User: The target is a cyclic nucleotide-binding domain from Pseudomonadota: MALDDDIRILGTVGLFESFTPEQLRLLAFGAERLVLRAGRELFREGQSADCAYIIVTGTITLFHEGDEGRVTIRPVGPGAILGEMALIAQTTRLTGAVADVETEVIRISRSIFRRILEEYPEVAAALHAHISRNLVELIGQIEQVAPRLANRD

The starting binder is a nanobody: EVQLVESGGGVVQPGRSLRLSCAASGFTFSDYIMHWVRQAPGKGLEWIGNIWDNGVTNYNPSLKSLVTISRDDSTNTLYLQMNSLRAEDTAIYYCARGRQNSDFGLMDYWGKGTLVTVSS

Structure prediction before any mutation:
Amino acid sequence: MALDDDIRILGTVGLFESFTPEQLRLLAFGAERLVLRAGRELFREGQSADCAYIIVTGTITLFHEGDEGRVTIRPVGPGAILGEMALIAQTTRLTGAVADVETEVIRISRSIFRRILEEYPEVAAALHAHISRNLVELIGQIEQVAPRLANRD
Amino acid sequence: EVQLVESGGGVVQPGRSLRLSCAASGFTFSDYIMHWVRQAPGKGLEWIGNIWDNGVTNYNPSLKSLVTISRDDSTNTLYLQMNSLRAEDTAIYYCARGRQNSDFGLMDYWGKGTLVTVSS
Repeated sequence: MALDDDIRILGTVGLFESFTPEQLRLLAFGAERLVLRAGRELFREGQSADCAYIIVTGTITLFHEGDEGRVTIRPVGPGAILGEMALIAQTTRLTGAVADVETEVIRISRSIFRRILEEYPEVAAALHAHISRNLVELIGQIEQVAPRLANRD
Repeated sequence: EVQLVESGGGVVQPGRSLRLSCAASGFTFSDYIMHWVRQAPGKGLEWIGNIWDNGVTNYNPSLKSLVTISRDDSTNTLYLQMNSLRAEDTAIYYCARGRQNSDFGLMDYWGKGTLVTVSS
């Protein structure tokens, strides 16, 4: 099933590490599957970002716009997530992205992600704790960082 | 065990330059995106920029002309060069490791930070 495959792929994403299977199912159900033709630009450098993409099949090339044209950074393949910070903060695209071949992606909007977090506060708390665990060794700073990384009260 | 240790902080005068280092151990440094992040007193975290495993850099647009990120994979060391320092650059500076298989590399391990104070 396409949905079961989407749930499995979403489960491999580190940002969703603390999600239960039921929460991954809601995420997958709210997500959008897109098919990109070869050469289709997914986004441009500097564009406002309001969603993340997870590659299901195919290949996306990341690039910078240089003074003398595009500079290829690298290709990314199935399982890669593009723009994961856009789910939790207002961000811009740091690179451009273009499909090398026919490529399937899952699109998760910040609005859908936000609704999941609002509907399941324990997920929001787990995500907040997951991000802040990396700061446990910092004296006196976890409280200041954790609210600003995941969600503001 | 993943460890990231920042160094090179201290008190500096406005207008001076400073180079911070981050020594990495416990993982294959050359395979990872690495970040610099700072936090000024009483403020939130500010992302400075990152450097991809292939050496390509991305910067916070507000800081792009003021900083340079580099890496030396032979010594497992990440660097931040800061020029023309101002009082508003006073902050704790952290290096962080980015998760693989991502364009941004969401941070999974952080250093303890090094304090930079820009003061006359």

Where does it sit on the target?

Reply: The structures here are predictions, and every change in binding is judged from them rather than from an experiment. Numbering runs sequentially along each chain, with no antibody scheme.

The binder's CDR2 lies against target strand residues L62, H64, I73 and R74. CDR3 pairs its backbone with target I81 and reaches across to target E84, M85 and L15. The framework touches target L94, N134, L135 and L138. I call the best design at each point the parent, beginning with this one.

User: What does the replacement N58K do?

Reply: Binder N58, in CDR2, hydrogen-bonds to target H64 and rests against target L94. With lysine, predicted binding is about the same, so the parent stays. K58 trades those contacts for a salt bridge to target E45. The pose shifts, and among other changes binder R99 loses its salt bridge to target E17. The gains and losses may simply cancel.

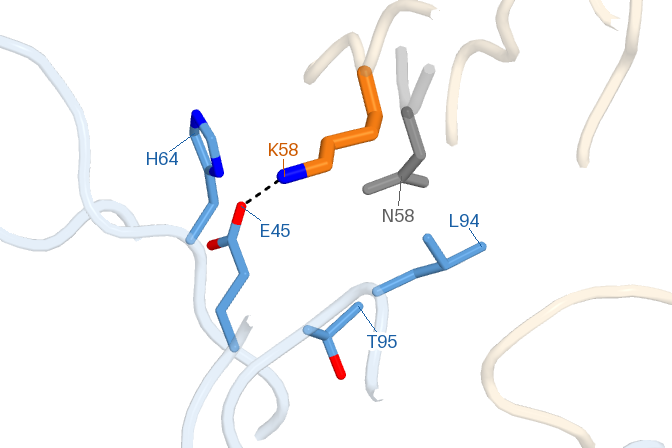
N58K is shown near target E45, H64 and L94, with the old side chain gray, the new one orange and target residues blue. Each close-up shows one of several predicted models, with close polar atoms joined by dashes; the text goes by what most predictions agree on, which may be fewer bonds.

User: And W52E?

Reply: Binder W52, also in CDR2, lays its ring against target L62, I73 and R74. Glutamate is predicted to impair binding severely and is not kept. The mutant cannot be placed reliably on the target, so its contacts are unknown. An acid might seem to suit target R74, but it probably cannot make up for a broad ring covering nonpolar surface.

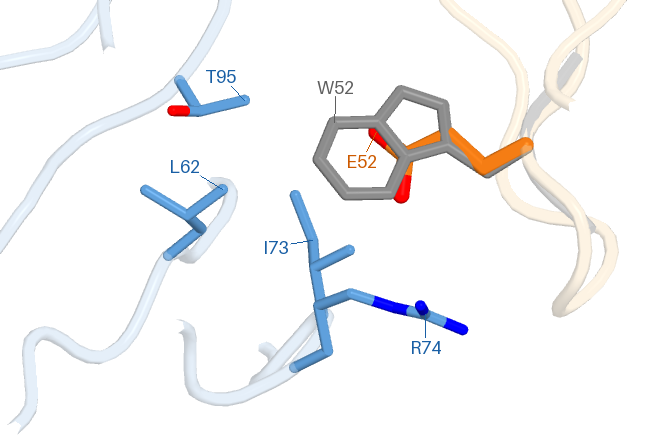
W52E is overlaid on the parent's pose beside target L62, I73 and R74.

User: What about F104L, in CDR3?

Reply: Binder F104 sits against target M85. The modelled interface deteriorates sharply with leucine, and phenylalanine stays. No dependable pose emerges for this mutant. Aromatic rings pair well with methionine, so the position may need the ring's size and flatness as well as its hydrophobicity.

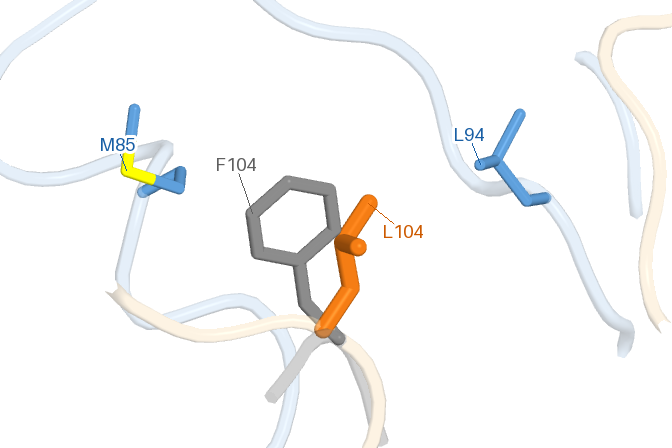
F104L is shown with target M85 and L94.

User: How does N101S fare?

Reply: Binder N101, in CDR3, hydrogen-bonds to the backbone of target G79, touches target A80 and pairs backbone to backbone with target I81. Serine is predicted to diminish binding, so it is dropped. Of those contacts only the backbone pairing survives, and binder R99 and W110 lose touch with target G14 and L135, respectively. Serine is probably too short to reach the loop as asparagine does.

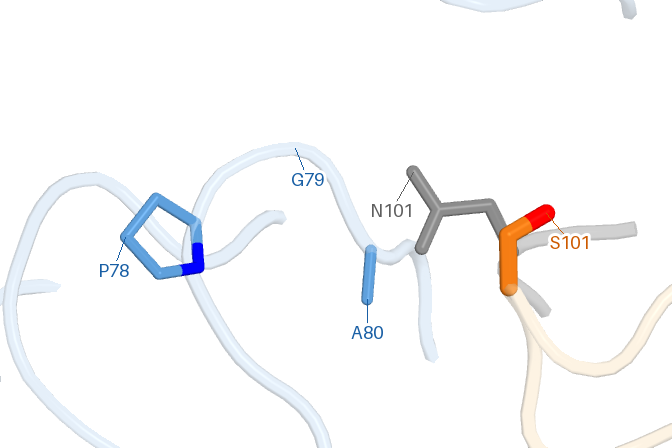
N101S is shown beside target P78, G79 and A80.

User: What happens with W52Y?

Reply: This again replaces the tryptophan lying on target L62, I73 and R74. The modelled interface improves, and the mutant becomes the parent. Y52 keeps target I73 and R74 but lets go of L62. The pose shifts, and binder S102 gains a backbone hydrogen bond to target R74. Taken with the glutamate result, this suggests that the position needs an aromatic ring, and that a smaller one may let the neighbouring loop settle better.

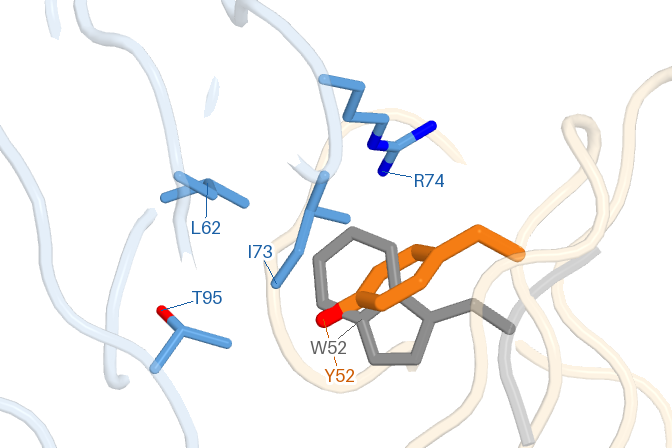
W52Y is shown with target L62, I73 and R74.

User: On that parent, what does D103I do?

Reply: Binder D103, in CDR3, touches target L62 and L82, pairs its backbone with target I81 and hydrogen-bonds to the backbone of target G83. It also lies near the like charge of target E84. Isoleucine is predicted to diminish binding greatly and is discarded. The mutant has no trustworthy pose. Although isoleucine removes the repulsion and might suit the leucines, its side chain cannot accept a hydrogen bond, which probably matters more here.

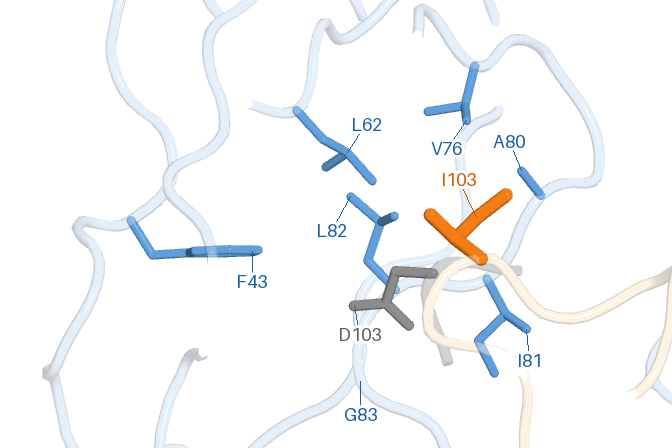
D103I is shown among target L62, I81, L82 and G83.

User: And N58E?

Reply: Binder N58 still bonds to target H64 and touches target L94. With glutamate the modelled interface deteriorates, so the parent is unchanged. E58 bonds to and lies against target H64 but leaves L94, and binder S102 loses its hydrogen bond to target E84. A negative charge may be unwelcome near target E45, which lysine can reach from this position.

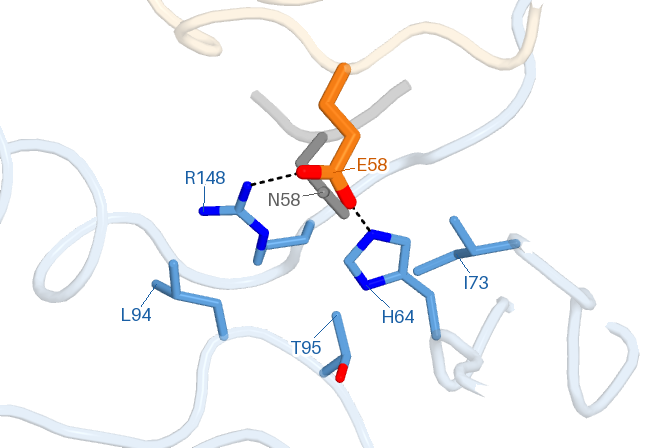
N58E is shown with target H64, I73 and L94.

User: What about N58R?

Reply: The same asparagine contacts, target H64 and L94, are at stake. Predicted binding is essentially unchanged, and N58 stays. R58 forms a salt bridge with target E45, leans on H64 and bonds to the backbone of L94, while binder K64 gains a salt bridge to target D67. However, binder S102 loses its bonds to target R74 and E84, and binder M107 leaves target L135. The new contacts seem to be paid for in CDR3.

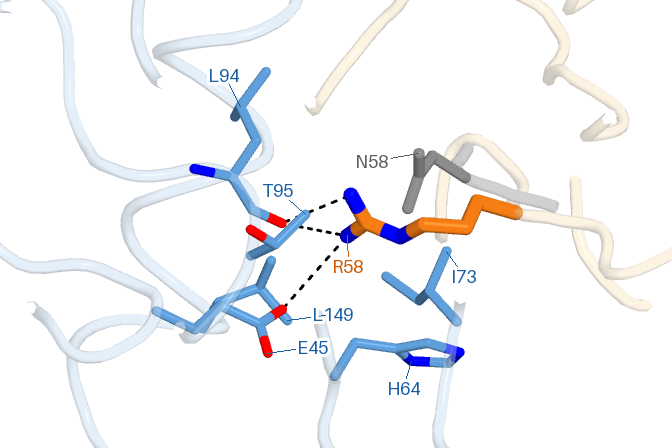
N58R is shown with target E45, H64 and L94.

User: How does S102M turn out?

Reply: Binder S102, in CDR3, has a backbone hydrogen bond to target R74 and a hydrogen bond to target E84. Methionine is predicted to impair binding heavily and is not carried forward. M102 makes neither bond and merely rests on target I81. A small polar side chain probably fits this spot better than a long nonpolar one.

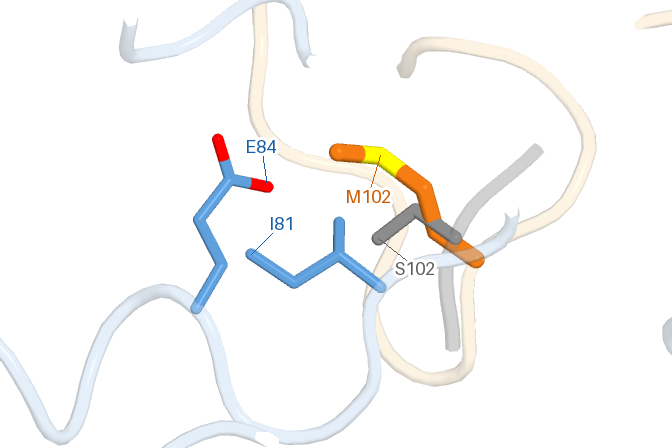
S102M is shown beside target I81 and E84.

User: And G105S?

Reply: Binder G105, in CDR3, only grazes target E84. The modelled interface deteriorates markedly, so glycine stays. Serine makes hardly any contact either, but the pose moves. Binder S102 swaps its bond to target E84 for one to the backbone of target I81, and binder M107 loses target L135. The residue's own contacts do not explain the result; the loop may need a backbone shape that glycine adopts more easily.

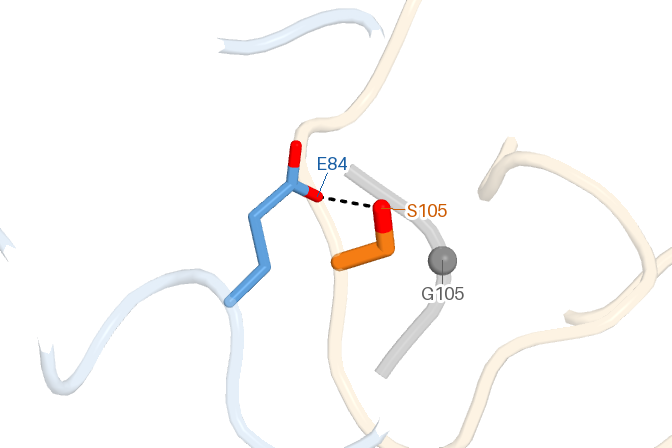
G105S is shown next to target E84.

User: What does D103E do?

Reply: Binder D103 lies against target L62 and L82 and bonds to the backbone of target I81 and G83. The longer acid is predicted to diminish binding and is set aside. E103 keeps target L82 and G83, reaches F43, and hydrogen-bonds to T95 and the L94 backbone. It gives up target L62 and the backbone pairing with I81, which may be worth more than the added bonds.

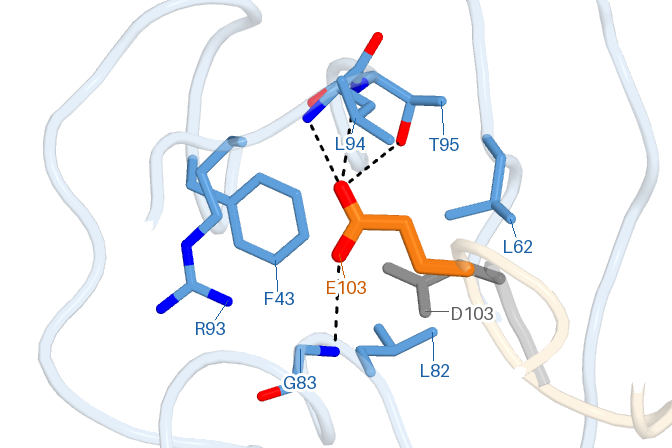
D103E is shown with target F43, L82, G83, L94 and T95.

User: What about M107Y?

Reply: In the parent, binder M107 of CDR3 rests on target L135 and L138. Tyrosine is predicted to boost binding, and it joins Y52 in the new parent. Y107 has no consistent contact with the target, but the pose shifts and binder Q100 gains a hydrogen bond to target R74. The benefit may be indirect, perhaps through how CDR3 is held.

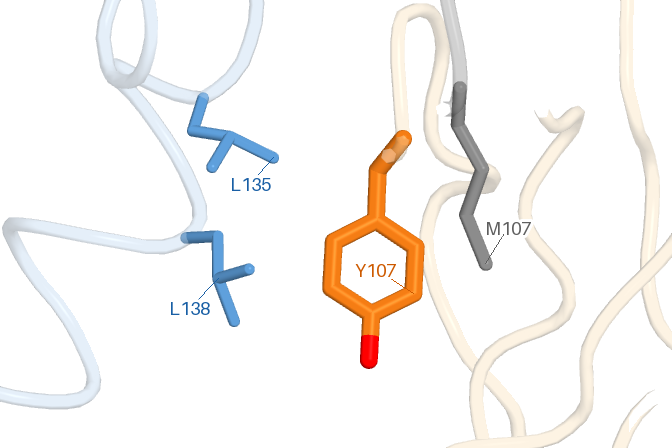
M107Y is shown with target L135 and L138.

User: And V56M?

Reply: Binder V56, in CDR2, touches target I73. This replacement is predicted to improve binding, so the parent now carries Y52, M56 and Y107. M56 still lies on target I73. Binder S102 gains a hydrogen bond to the backbone of target I81 but loses its packing there and its bond to target R74, while binder N101 loses its bond to target G79. A longer, flexible side chain may fit I73 more closely, though these mixed changes leave the reason uncertain.

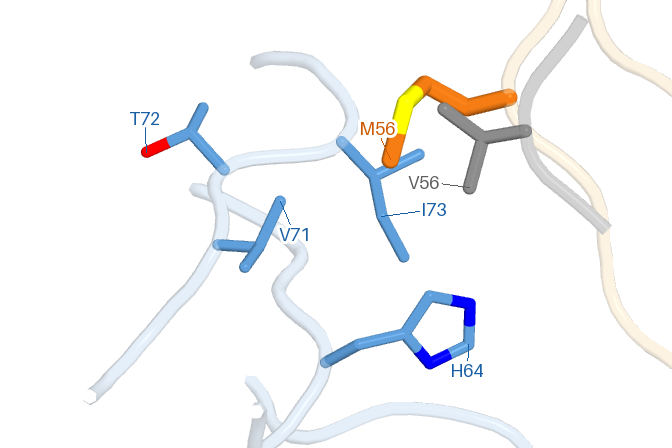
V56M is shown near target H64, V71 and I73.

User: How does D103E behave on this parent?

Reply: Binder D103 still touches target L62 and L82 and bonds to the backbone of target I81 and G83. Here the modelled interface deteriorates steeply, and aspartate stays. E103 keeps the leucine contacts but makes neither bond. In the shifted pose, binder F104 reaches target L94, but binder N101 loses target A80 and binder S102 loses its bond to target I81. Both glutamate mutants lose this position's pairing with I81, suggesting that the side chain is too long for it.

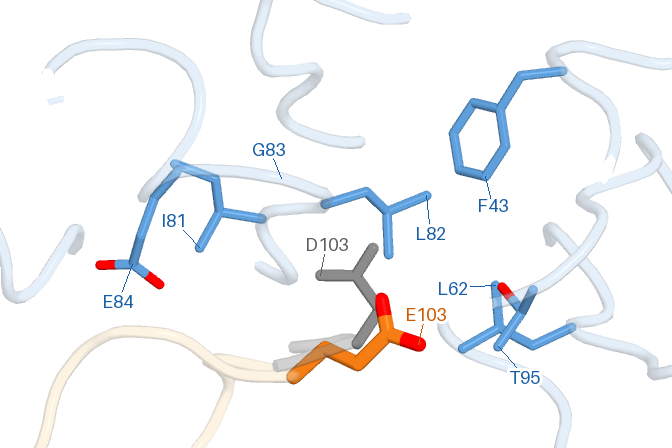
D103E is shown among target L62, I81, L82 and G83.

User: What happens with R99D?

Reply: Binder R99, in CDR3, now only brushes target E17. Aspartate is predicted to impair binding strongly, so arginine is retained. D99 has no lasting target contact. Binder D53 loses its salt bridge to target R74, although binder Q100 gains a backbone bond to that arginine and binder F104 touches target L94. Repulsion from target E17 or a changed loop shape could be responsible, but the faint original contact does not itself explain the loss.

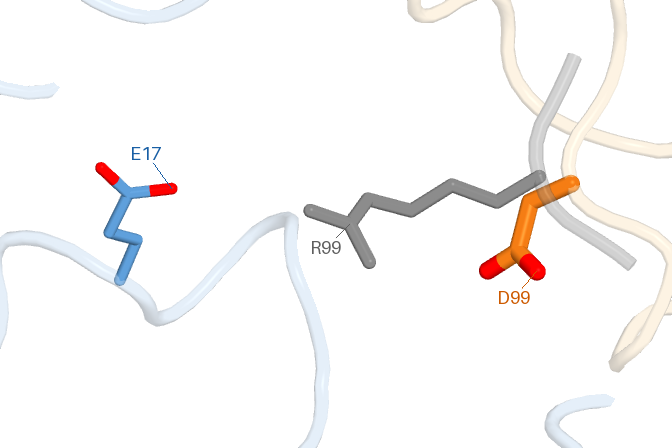
R99D is shown with target E17.

User: Which design comes out best overall?

Reply: The one carrying W52Y, V56M and M107Y. Its modelled interface improves greatly on the starting one and is predicted with confidence. Its sequence is: EVQLVESGGGVVQPGRSLRLSCAASGFTFSDYIMHWVRQAPGKGLEWIGNIYDNGMTNYNPSLKSLVTISRDDSTNTLYLQMNSLRAEDTAIYYCARGRQNSDFGLYDYWGKGTLVTVSS

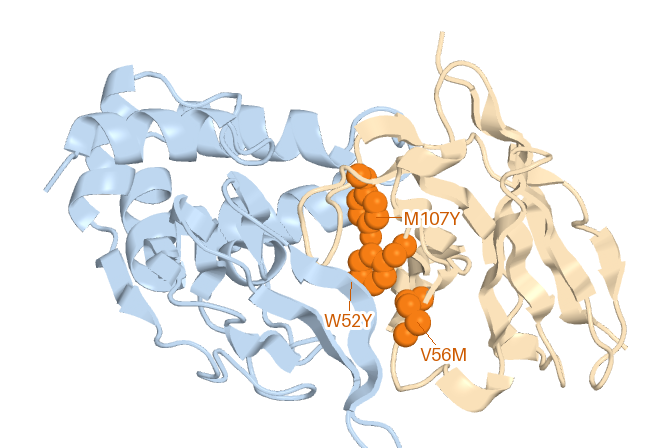
The whole complex is shown with the target pale blue, the binder pale orange and the side chains of binder Y52, M56 and Y107 as orange spheres.

User: So what does this target want from a binder?

Reply: The predictions favor a CDR3 that pairs with the backbone of target I81 through binder N101 and D103. They prefer asparagine at 101, a small polar serine at 102 by target E84, a short aspartate at 103 bonding to target G83, an aromatic ring at 104 on target M85, and glycine at 105. Tyrosine is favored over methionine at 107, even without steady contact.

In CDR2, they favor tyrosine at 52 over target I73 and R74, with methionine at 56 also on I73. Binder position 58 tolerates a positive charge but gains nothing from it. The salt bridge from binder D53 to target R74 and the framework contacts of binder W47, Y94 and W110 also form part of the interface, though no replacement tests them.

The predictions argue against acids at binder positions 52, 58 and 99, smaller side chains at 101 and 104, and bulkier ones at 102, 103 and 105. Extra contacts are not expected to help when they cost CDR3 its backbone pairing with the target.